# Remodelling a minibinder interface on a Flavobacterium DUF2383 protein

The surface that the binder covers is a helical face of a DUF2383 domain-containing protein from Flavobacterium, where aromatic and aliphatic side chains lie among polar and charged ones. The binder is a 69-residue miniprotein that meets it with three helices and a loop.

Target sequence: MNPEIAINVLNSFIIINNDRIERYKVASRDITNYSLKKAFENFQKTSQKCKMELSKEIIKLGGTPLQDKSSFNSVSKFWLAVKNNFIYKDIKKLISSCEINENEVMKTYYDTIYSNRDLLTDNQQLMLSEQYFSINTEHYEIKSFKDNFFISAV

Starting binder: DKEFKERLKRFTKKVKSYPSETLEEMLEYFIKRLKESDDDDDDSFAKELRKYIKVIKKILKKNKKKKKQ

Computed backbone of the complex, before any changes:
Amino acid sequence: MNPEIAINVLNSFIIINNDRIERYKVASRDITNYSLKKAFENFQKTSQKCKMELSKEIIKLGGTPLQDKSSFNSVSKFWLAVKNNFIYKDIKKLISSCEINENEVMKTYYDTIYSNRDLLTDNQQLMLSEQYFSINTEHYEIKSFKDNFFISAV
Amino acid sequence: DKEFKERLKRFTKKVKSYPSETLEEMLEYFIKRLKESDDDDDDSFAKELRKYIKVIKKILKKNKKKKKQ
């Protein structure tokens, strides 16, 4: 087994979860709808749990977790949606941006697990798969909020 | 073995709250992974995947019965 490859793969998921936490942290500041704000706080907790699991596995492999690294480009694009909601009360664009970001997270999770399936242990693959489906469930929560806000505009 | 049984119990409890869409995607994913594990019935990973698949199928079957009622 080559632990360096596994450590690099697991750290890429830490970065994804750091980005996710930052996006929902910023978005939750500007939300007045309690159910949506609570959901965004729960999504942050889910990604914090994922980071904890990833960090434990990286340390077990002899690596160093990238606990505070974020992707600049992903977070910067999301700030425009937050600004538009704050200035223009455009909750629909904020929720749509969240849905797009969740699709990108899920695609990256799936593609990265698949591309590296022969280089990860069975337990590592199961851990990542469970993280993927936890996020997938929250993606469907975002879709439900999107439907509710678009329906109420009719 | 005992650690797996506890993990399976936690998995079962967690996925009972998942929407049917997520459960259907999980089922397809685990079936695909089982096919890729070379069809070795003595493979402990394949045995674990079959147990996860069985749990998901059971929950989906119960969800269909609730919709018919």

Initially, the binder's second helix crosses target Ser129, Phe133 and Asn136, the preceding loop covers target Thr137 and Tyr140, and the third helix rests on target Asp122 and Leu126. Every structure and every verdict on binding comes from prediction, not measurement. Each variant is made from and compared with the parent sequence, meaning the best design so far, and all mutations are in the binder.

## The second helix and its surroundings

Tyr29Phe produces weaker predicted binding. In the parent sequence, Tyr29 of the second helix lies against target Tyr110, Ser129 and Phe133 and hydrogen-bonds to the serine. The variant cannot be placed reliably, but phenylalanine lacks only the hydroxyl, suggesting that this bond helps to locate the binder.

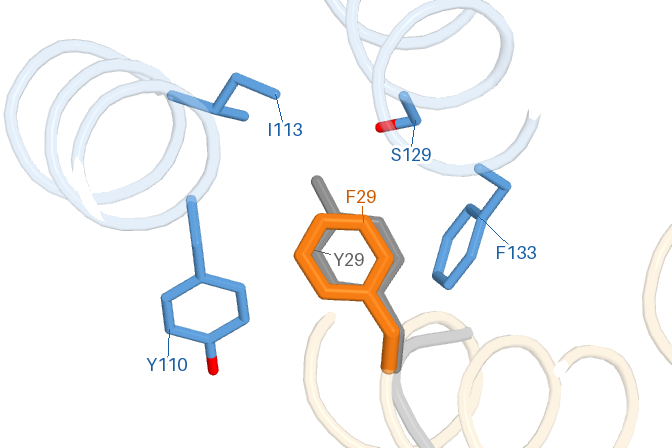
Tyr29Phe with target Tyr110, Ile113, Ser129 and Phe133, showing the old side chain in gray, the new one in orange and the target residues in blue. Each close-up shows one of several predicted models, with close polar atoms joined by dashes; the text goes by what most predictions agree on, which may be fewer bonds.

Modelled affinity after Tyr29Trp and Arg33Leu stands below that of the parent sequence. The pair removes the groups that hydrogen-bond to target Ser129 and Gln125, and the binder's position becomes uncertain. Either loss, or the larger ring, could be responsible.

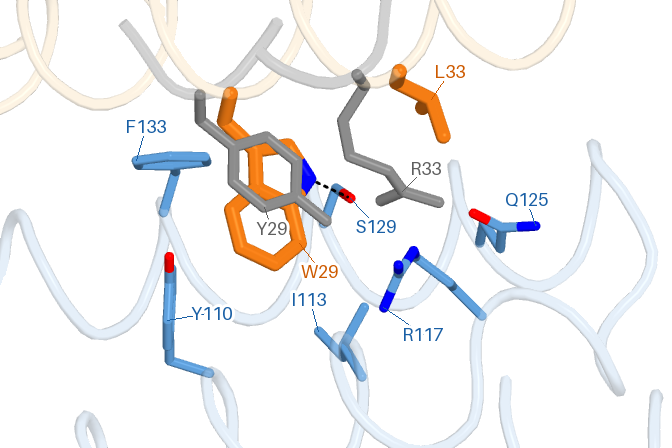
Tyr29Trp and Arg33Leu near target Tyr110, Gln125, Ser129 and Phe133.

For Thr22Leu, Met26Phe and Phe45Lys, the predicted change in binding is a decrease. Leucine cannot reproduce the hydrogen bond from Thr22 to target Asn136, phenylalanine replaces a flexible side chain against target Phe133, and lysine removes the third helix's ring from target Asp122 and Leu126. No dependable complex emerges to distinguish these effects.

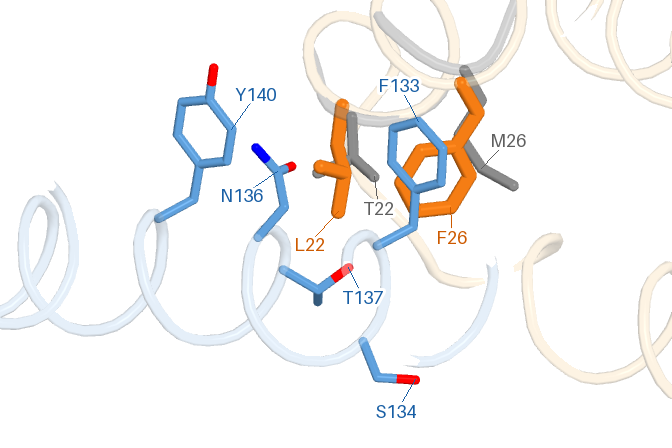
Thr22Leu and Met26Phe, overlaid on the parent pose, near target Phe133, Asn136 and Thr137.

Introduced into the parent sequence, Arg7Tyr severely impairs predicted binding. Arg7, in the first helix, only grazes target Asn123, and the variant has no well-defined placement. So slight a contact does not explain the loss.

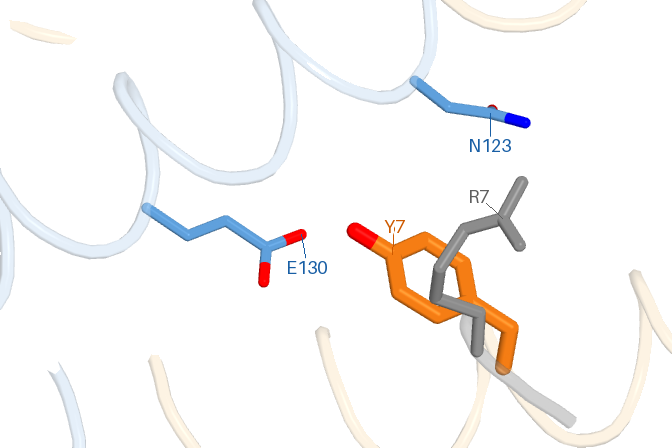
Arg7Tyr, overlaid on the parent pose, near target Asn123 and Glu130.

Thr12Ile with Met26Ala produces tighter predicted binding. Position 12, in the first helix, makes no lasting target contact with either side chain, while Ala26 still touches target Phe133. Elsewhere, binder Phe30 gains packing against target Ser129 and Phe133, and binder Tyr52 gains a hydrogen bond to target Glu130. The smaller alanine may let the helix settle differently, although isoleucine could also act through the binder's fold. Both mutations enter the parent sequence.

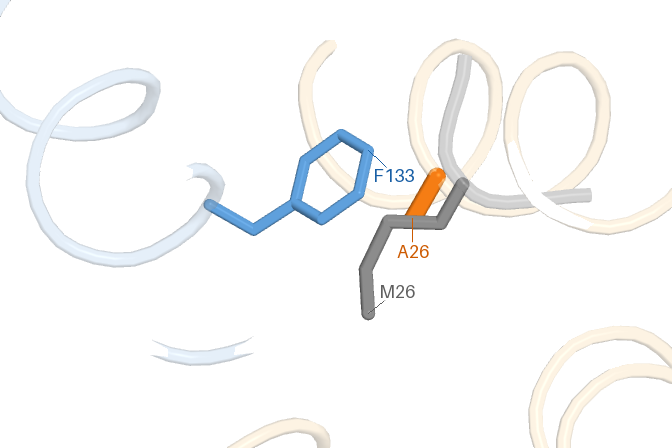
Met26Ala beside target Phe133.

## The rim of the interface

Computed affinity after Arg7Gln stands far below that of the parent sequence. In this parent, Arg7 lies against target Leu126 and Glu130 and forms a salt bridge with the glutamate. The variant cannot be positioned with confidence, but the shorter, neutral glutamine plausibly lacks the reach or charge that suits this site.

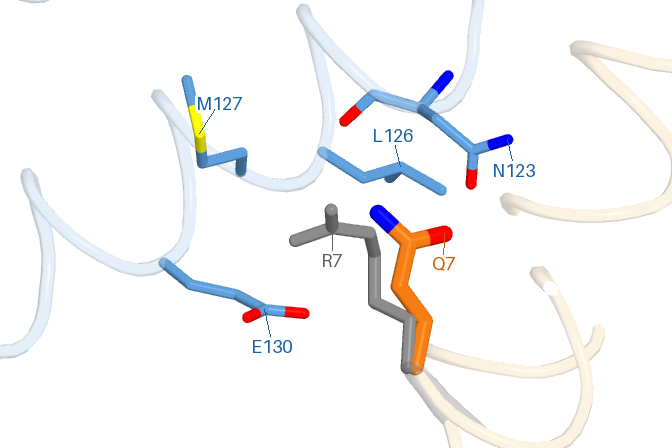
Arg7Gln, overlaid on the parent pose, near target Asn123, Leu126, Met127 and Glu130.

For Lys32Tyr, the prediction is a large decrease in binding. Lys32, in the second helix, now only brushes target Tyr110, and substituting a ring for its flexible, charged chain leaves the complex uncertain. The contacts offer no clear reason.

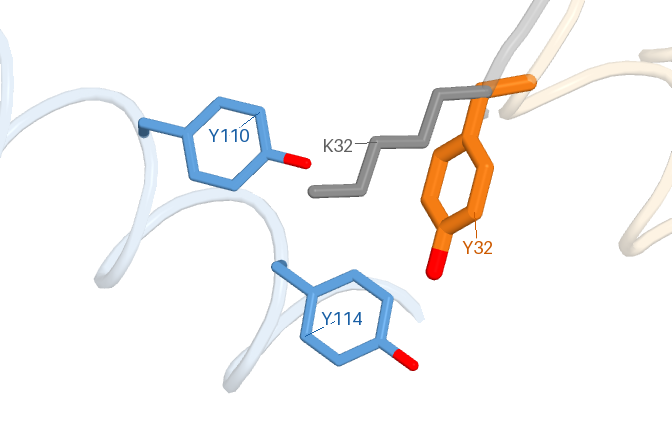
Lys32Tyr beside target Tyr110 and Tyr114.

Together, Phe4Trp, Phe11Leu and Thr22Val greatly impair modelled binding. In the first helix, Phe4 lightly touches target Leu126 and Phe11 rests on target Glu130, while Thr22 of the second helix skims target Phe133, Asn136, Thr137 and Tyr140. The variant enlarges one ring, removes another and exchanges a hydroxyl for a methyl group. It yields no reliable structure, and no single mutation can be blamed.

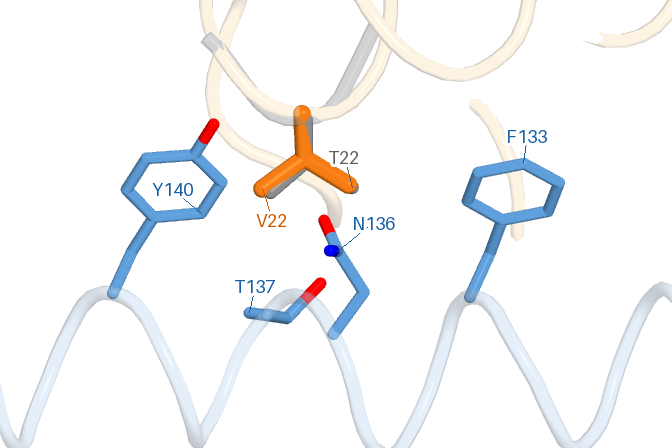
Thr22Val, overlaid on the parent pose, near target Phe133, Asn136, Thr137 and Tyr140.

Arg33Val produces much weaker predicted binding. The arginine's marginal contact with target Tyr114 explains little, and the variant's placement is unresolved. Valine is β-branched and generally less suited to helices, so the cost may lie within the second helix itself.

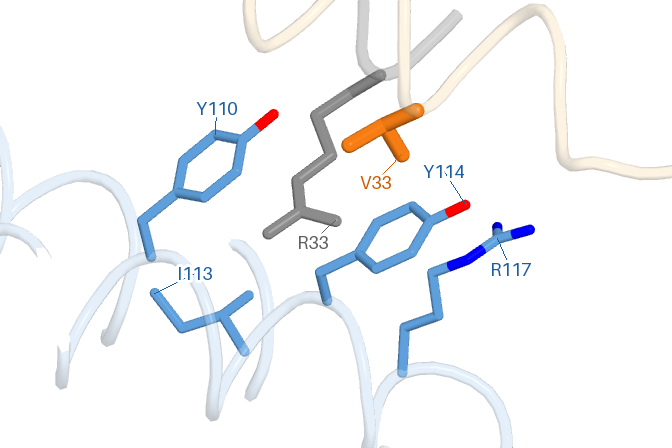
Arg33Val near target Tyr110, Ile113, Tyr114 and Arg117.

## The aromatic centre and its flanks

Expected affinity after Tyr29Val stands far below that of the parent sequence. Valine has neither the ring that covers target Tyr110, Ser129 and Phe133 nor the hydroxyl that bonds to the serine. Losing both plausibly accounts for the result, though there is no trustworthy model of the new contacts.

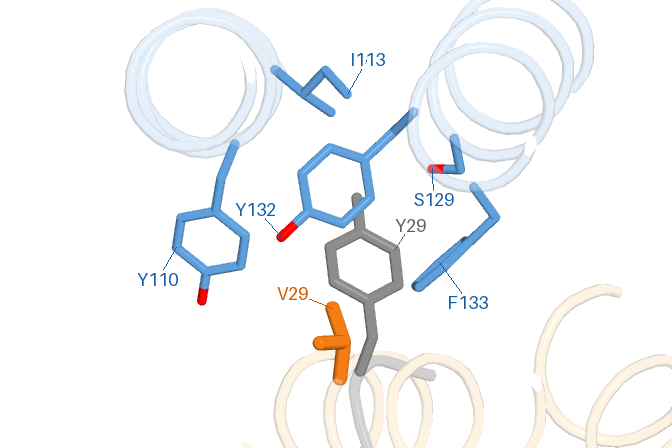
Tyr29Val, overlaid on the parent pose, near target Tyr110, Ser129 and Phe133.

For Tyr18Trp, Phe30Tyr and Tyr52Met, the predicted change in binding is a large increase. In the loop, Trp18 keeps the contact with target Phe133 but not the hydrogen bond to target Ser134. In the third helix, Met52 stays on target Leu126 and gives up target Glu130. Tyr30 preserves the packing against target Ser129 and Phe133 and adds a hydrogen bond to the serine, while binder Tyr29 loses its own. Position 30 may be better placed to supply that bond, but the gain belongs to the three mutations jointly, and all are carried forward.

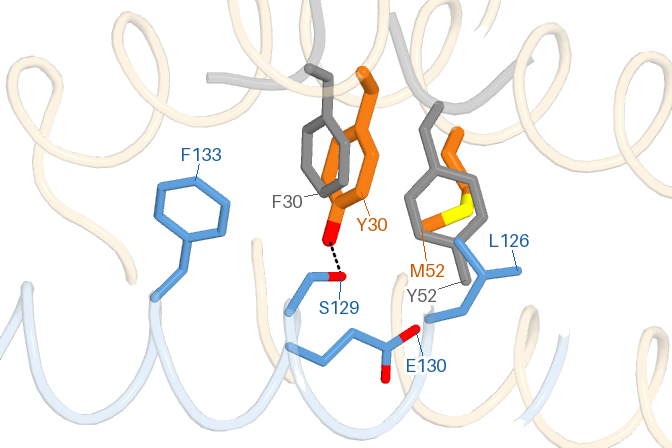
Phe30Tyr and Tyr52Met with target Leu126, Ser129, Glu130 and Phe133.

Swapped into this parent sequence, Arg10Lys leaves predicted binding essentially unaltered. This first-helix position keeps its positive charge, and neither side chain holds a persistent target contact. The mutation is not retained.

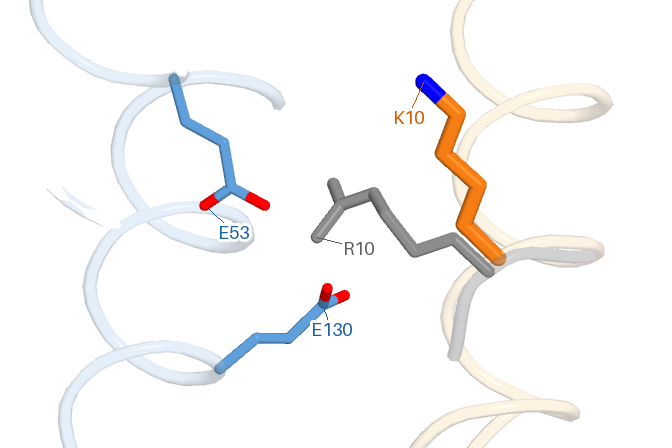
Arg10Lys with target Glu53 and Glu130.

Glu3Trp with Tyr29Leu produces much weaker modelled binding. In the first helix, Glu3 rests on target Asn123 near the like-charged target Glu57; tryptophan removes that charge but only grazes target Lys60 and Asn123. Leu29 keeps target Phe133 while losing target Tyr110 and Ser129. At target Thr137, binder Trp18 gains packing and binder Thr22 loses a hydrogen bond. As with valine, reduced coverage at position 29 is a likely cost, although Trp3 may contribute.

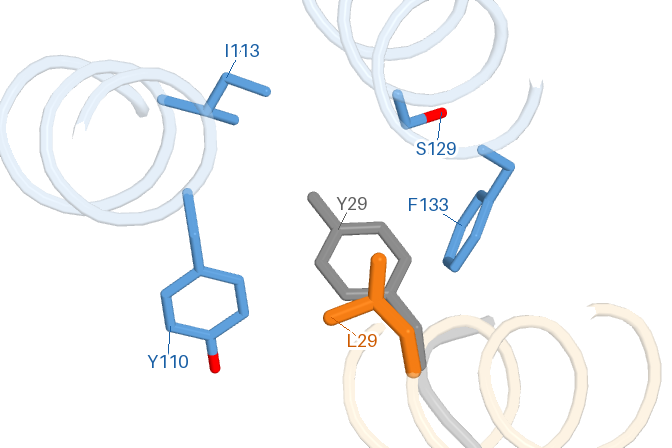
Tyr29Leu near target Tyr110, Ile113, Ser129 and Phe133.

## The loop and the helix that follows it

Predicted affinity after Pro19Asn stands above that of the parent sequence. Proline simply rests on target Thr137, whereas asparagine hydrogen-bonds to it through both backbone and side chain and also reaches target Tyr140. Neighbouring binder Trp18 gains packing against target Glu130 and Ser134, along with a hydrogen bond to the latter. Replacing proline frees the backbone and adds polar groups, which probably lets the loop fit this hydroxyl-bearing surface better. Asn19 joins the parent sequence.

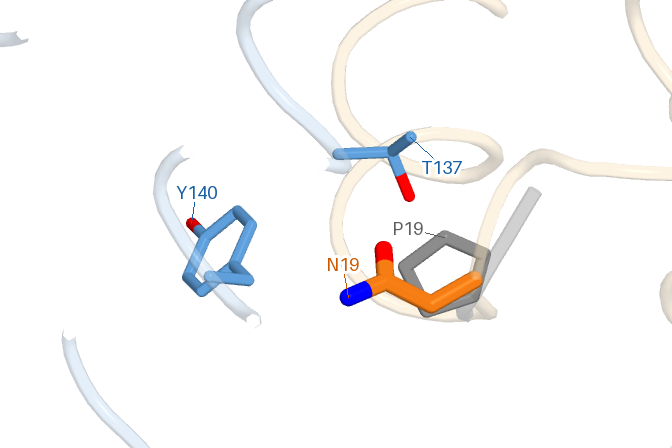
Pro19Asn beside target Thr137 and Tyr140.

For Arg10Lys, Thr22Ala and Glu25Asp, the computed change in binding is negligible. Position 10 still has no stable target partner. Ala22 loses the threonine's hydrogen bonds but touches target Asn136 and Thr137, while Asp25 preserves the bonds to target Asn136 and Tyr140 and adds contact with target Phe133. Binder Arg7 gains a hydrogen bond to target Asn123. At target Thr137, binder Trp18 loses contact and binder Asn19 trades one hydrogen bond for another to the backbone. Gains and losses appear to balance, and the parent sequence stands.

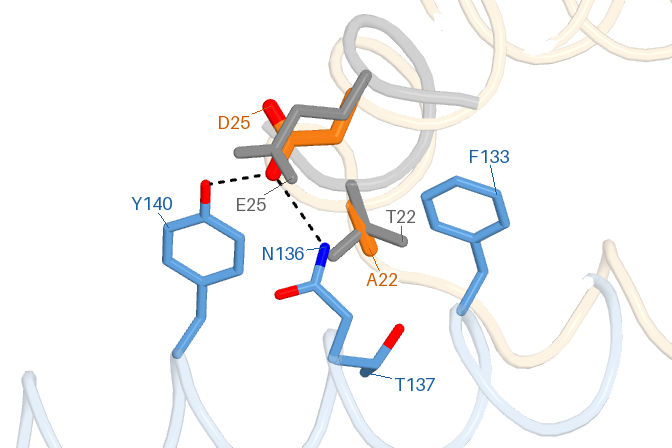
Thr22Ala and Glu25Asp with target Phe133, Asn136, Thr137 and Tyr140.

Introducing Glu21Pro and Tyr29Trp does not appreciably alter predicted binding. Pro21 touches target Tyr140 as glutamate does, and lies at the start of the second helix, where proline is most easily accommodated. Trp29 keeps target Ser129 and Phe133 and extends to target Tyr110 and Ile113, while binder Asn19 gains a bond to the backbone of target Thr137. With Tyr30 bonding to the serine, a large ring without a hydroxyl may now suffice at position 29. Neither mutation is kept.

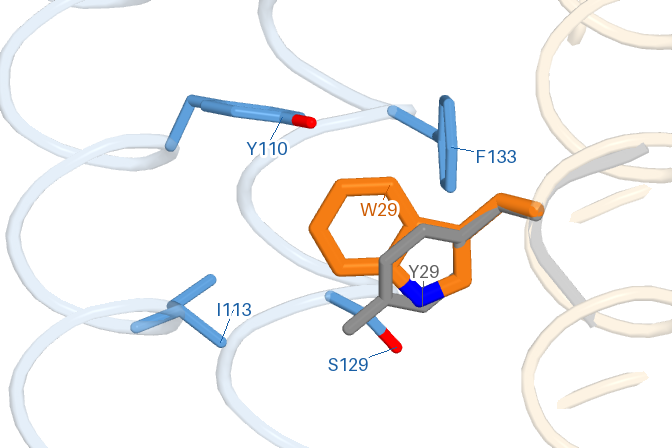
Tyr29Trp with target Tyr110, Ile113, Ser129 and Phe133.

## The two ends of the binding face

Arg7Gln with Glu21Pro produces much weaker predicted binding. The original residues contact target Asn123 and Tyr140, respectively, and the variant finds no convincing placement. Because Arg7Gln is damaging alone in an earlier parent and Pro21 is tolerated alongside Trp29, the glutamine is the likelier cause.

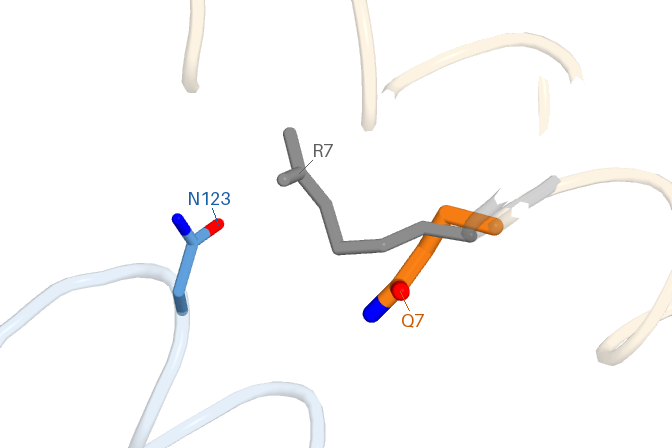
Arg7Gln, overlaid on the parent pose, beside target Asn123.

Modelled affinity after Arg7Phe, Glu25Trp and Phe45Arg stands below that of the parent sequence. The binder shifts, with Phe7 covering target Asp122, Asn123 and Leu126, and Arg45 exchanging the ring's packing for a salt bridge to target Asp122. Trp25 abandons the hydrogen bonds to target Asn136 and Tyr140 and lies against target Tyr110, Ile113, Ser129 and Tyr132. Binder Arg10 gains a bond to target Asn123, and binder Lys14 and Trp18 reach target Leu126. However, Lys14 loses its salt bridges to target Glu53 and Glu130, and binder Phe11 leaves the latter. The new contacts apparently fail to make up for those displaced.

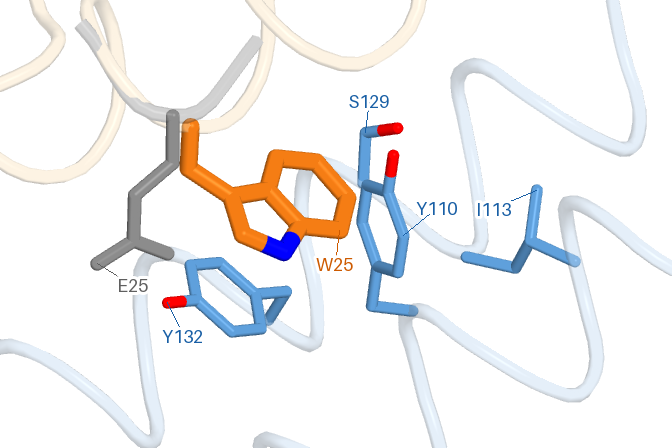
Glu25Trp near target Tyr110, Ile113, Ser129 and Tyr132, with the parent binder overlaid on the variant's pose.

For Glu21Pro and Ser37Lys, the prediction is essentially no change in binding. Pro21 again touches target Tyr140, and Lys37, at a loop position previously without a lasting contact, forms a salt bridge with target Asp122. Binder Asn19 gains a bond to the backbone of target Thr137 but leaves target Tyr140. A peripheral salt bridge competes with water and may add little. The parent sequence is retained.

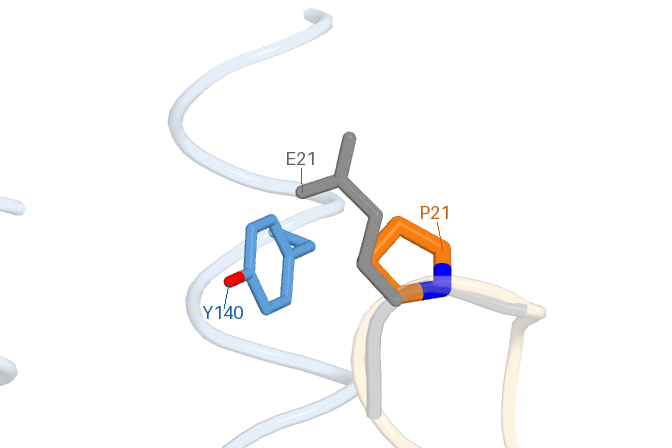
Glu21Pro beside target Tyr140.

## The interface as a whole

The best design carries Thr12Ile, Tyr18Trp, Pro19Asn, Met26Ala, Phe30Tyr and Tyr52Met. It is predicted to bind far better than the starting binder, and its interface is modelled with confidence.

Final binder: DKEFKERLKRFIKKVKSWNSETLEEALEYYIKRLKESDDDDDDSFAKELRKMIKVIKKILKKNKKKKKQ

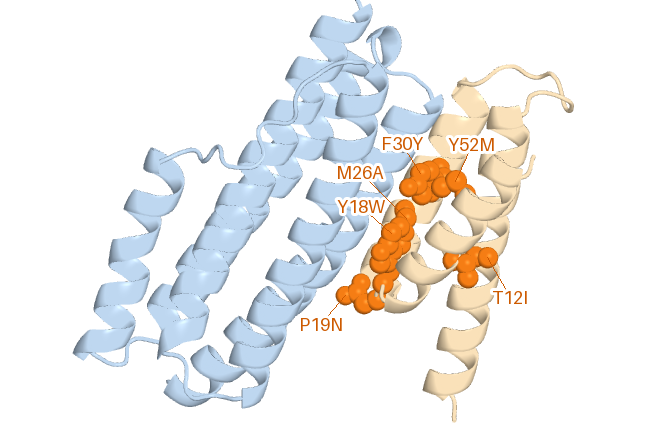
The final complex, with the target in pale blue, the binder in pale orange and side chains that differ from the start as orange spheres.

The predictions favor an aromatic cluster around target Phe133, formed by binder Trp18, Tyr30 and a large ring at position 29, with a small alanine at 26 and a hydroxyl offered to target Ser129. Towards target Asn136, Thr137 and Tyr140, they favor hydrogen-bonding side chains, namely asparagine at binder position 19 and a carboxylate at 25. At the other end, hydrophobic binder Phe45 and Met52 cover target Leu126, while the first helix presents Arg7 to target Asn123 and Lys14 to target Glu53 and Glu130. Of the adopted mutations, only Pro19Asn is shown to help independently; the others are supported as groups.

Binder positions 10, 21 and 37 appear to tolerate the substitutions tried, as does position 22 with alanine. The predictions argue against aliphatic residues at 29, against replacing Arg7, and against tyrosine at 32 or valine at 33, even though the basic residues there can seem only lightly engaged. They also disfavor new packing that comes at the expense of the established hydrogen bonds and salt bridges.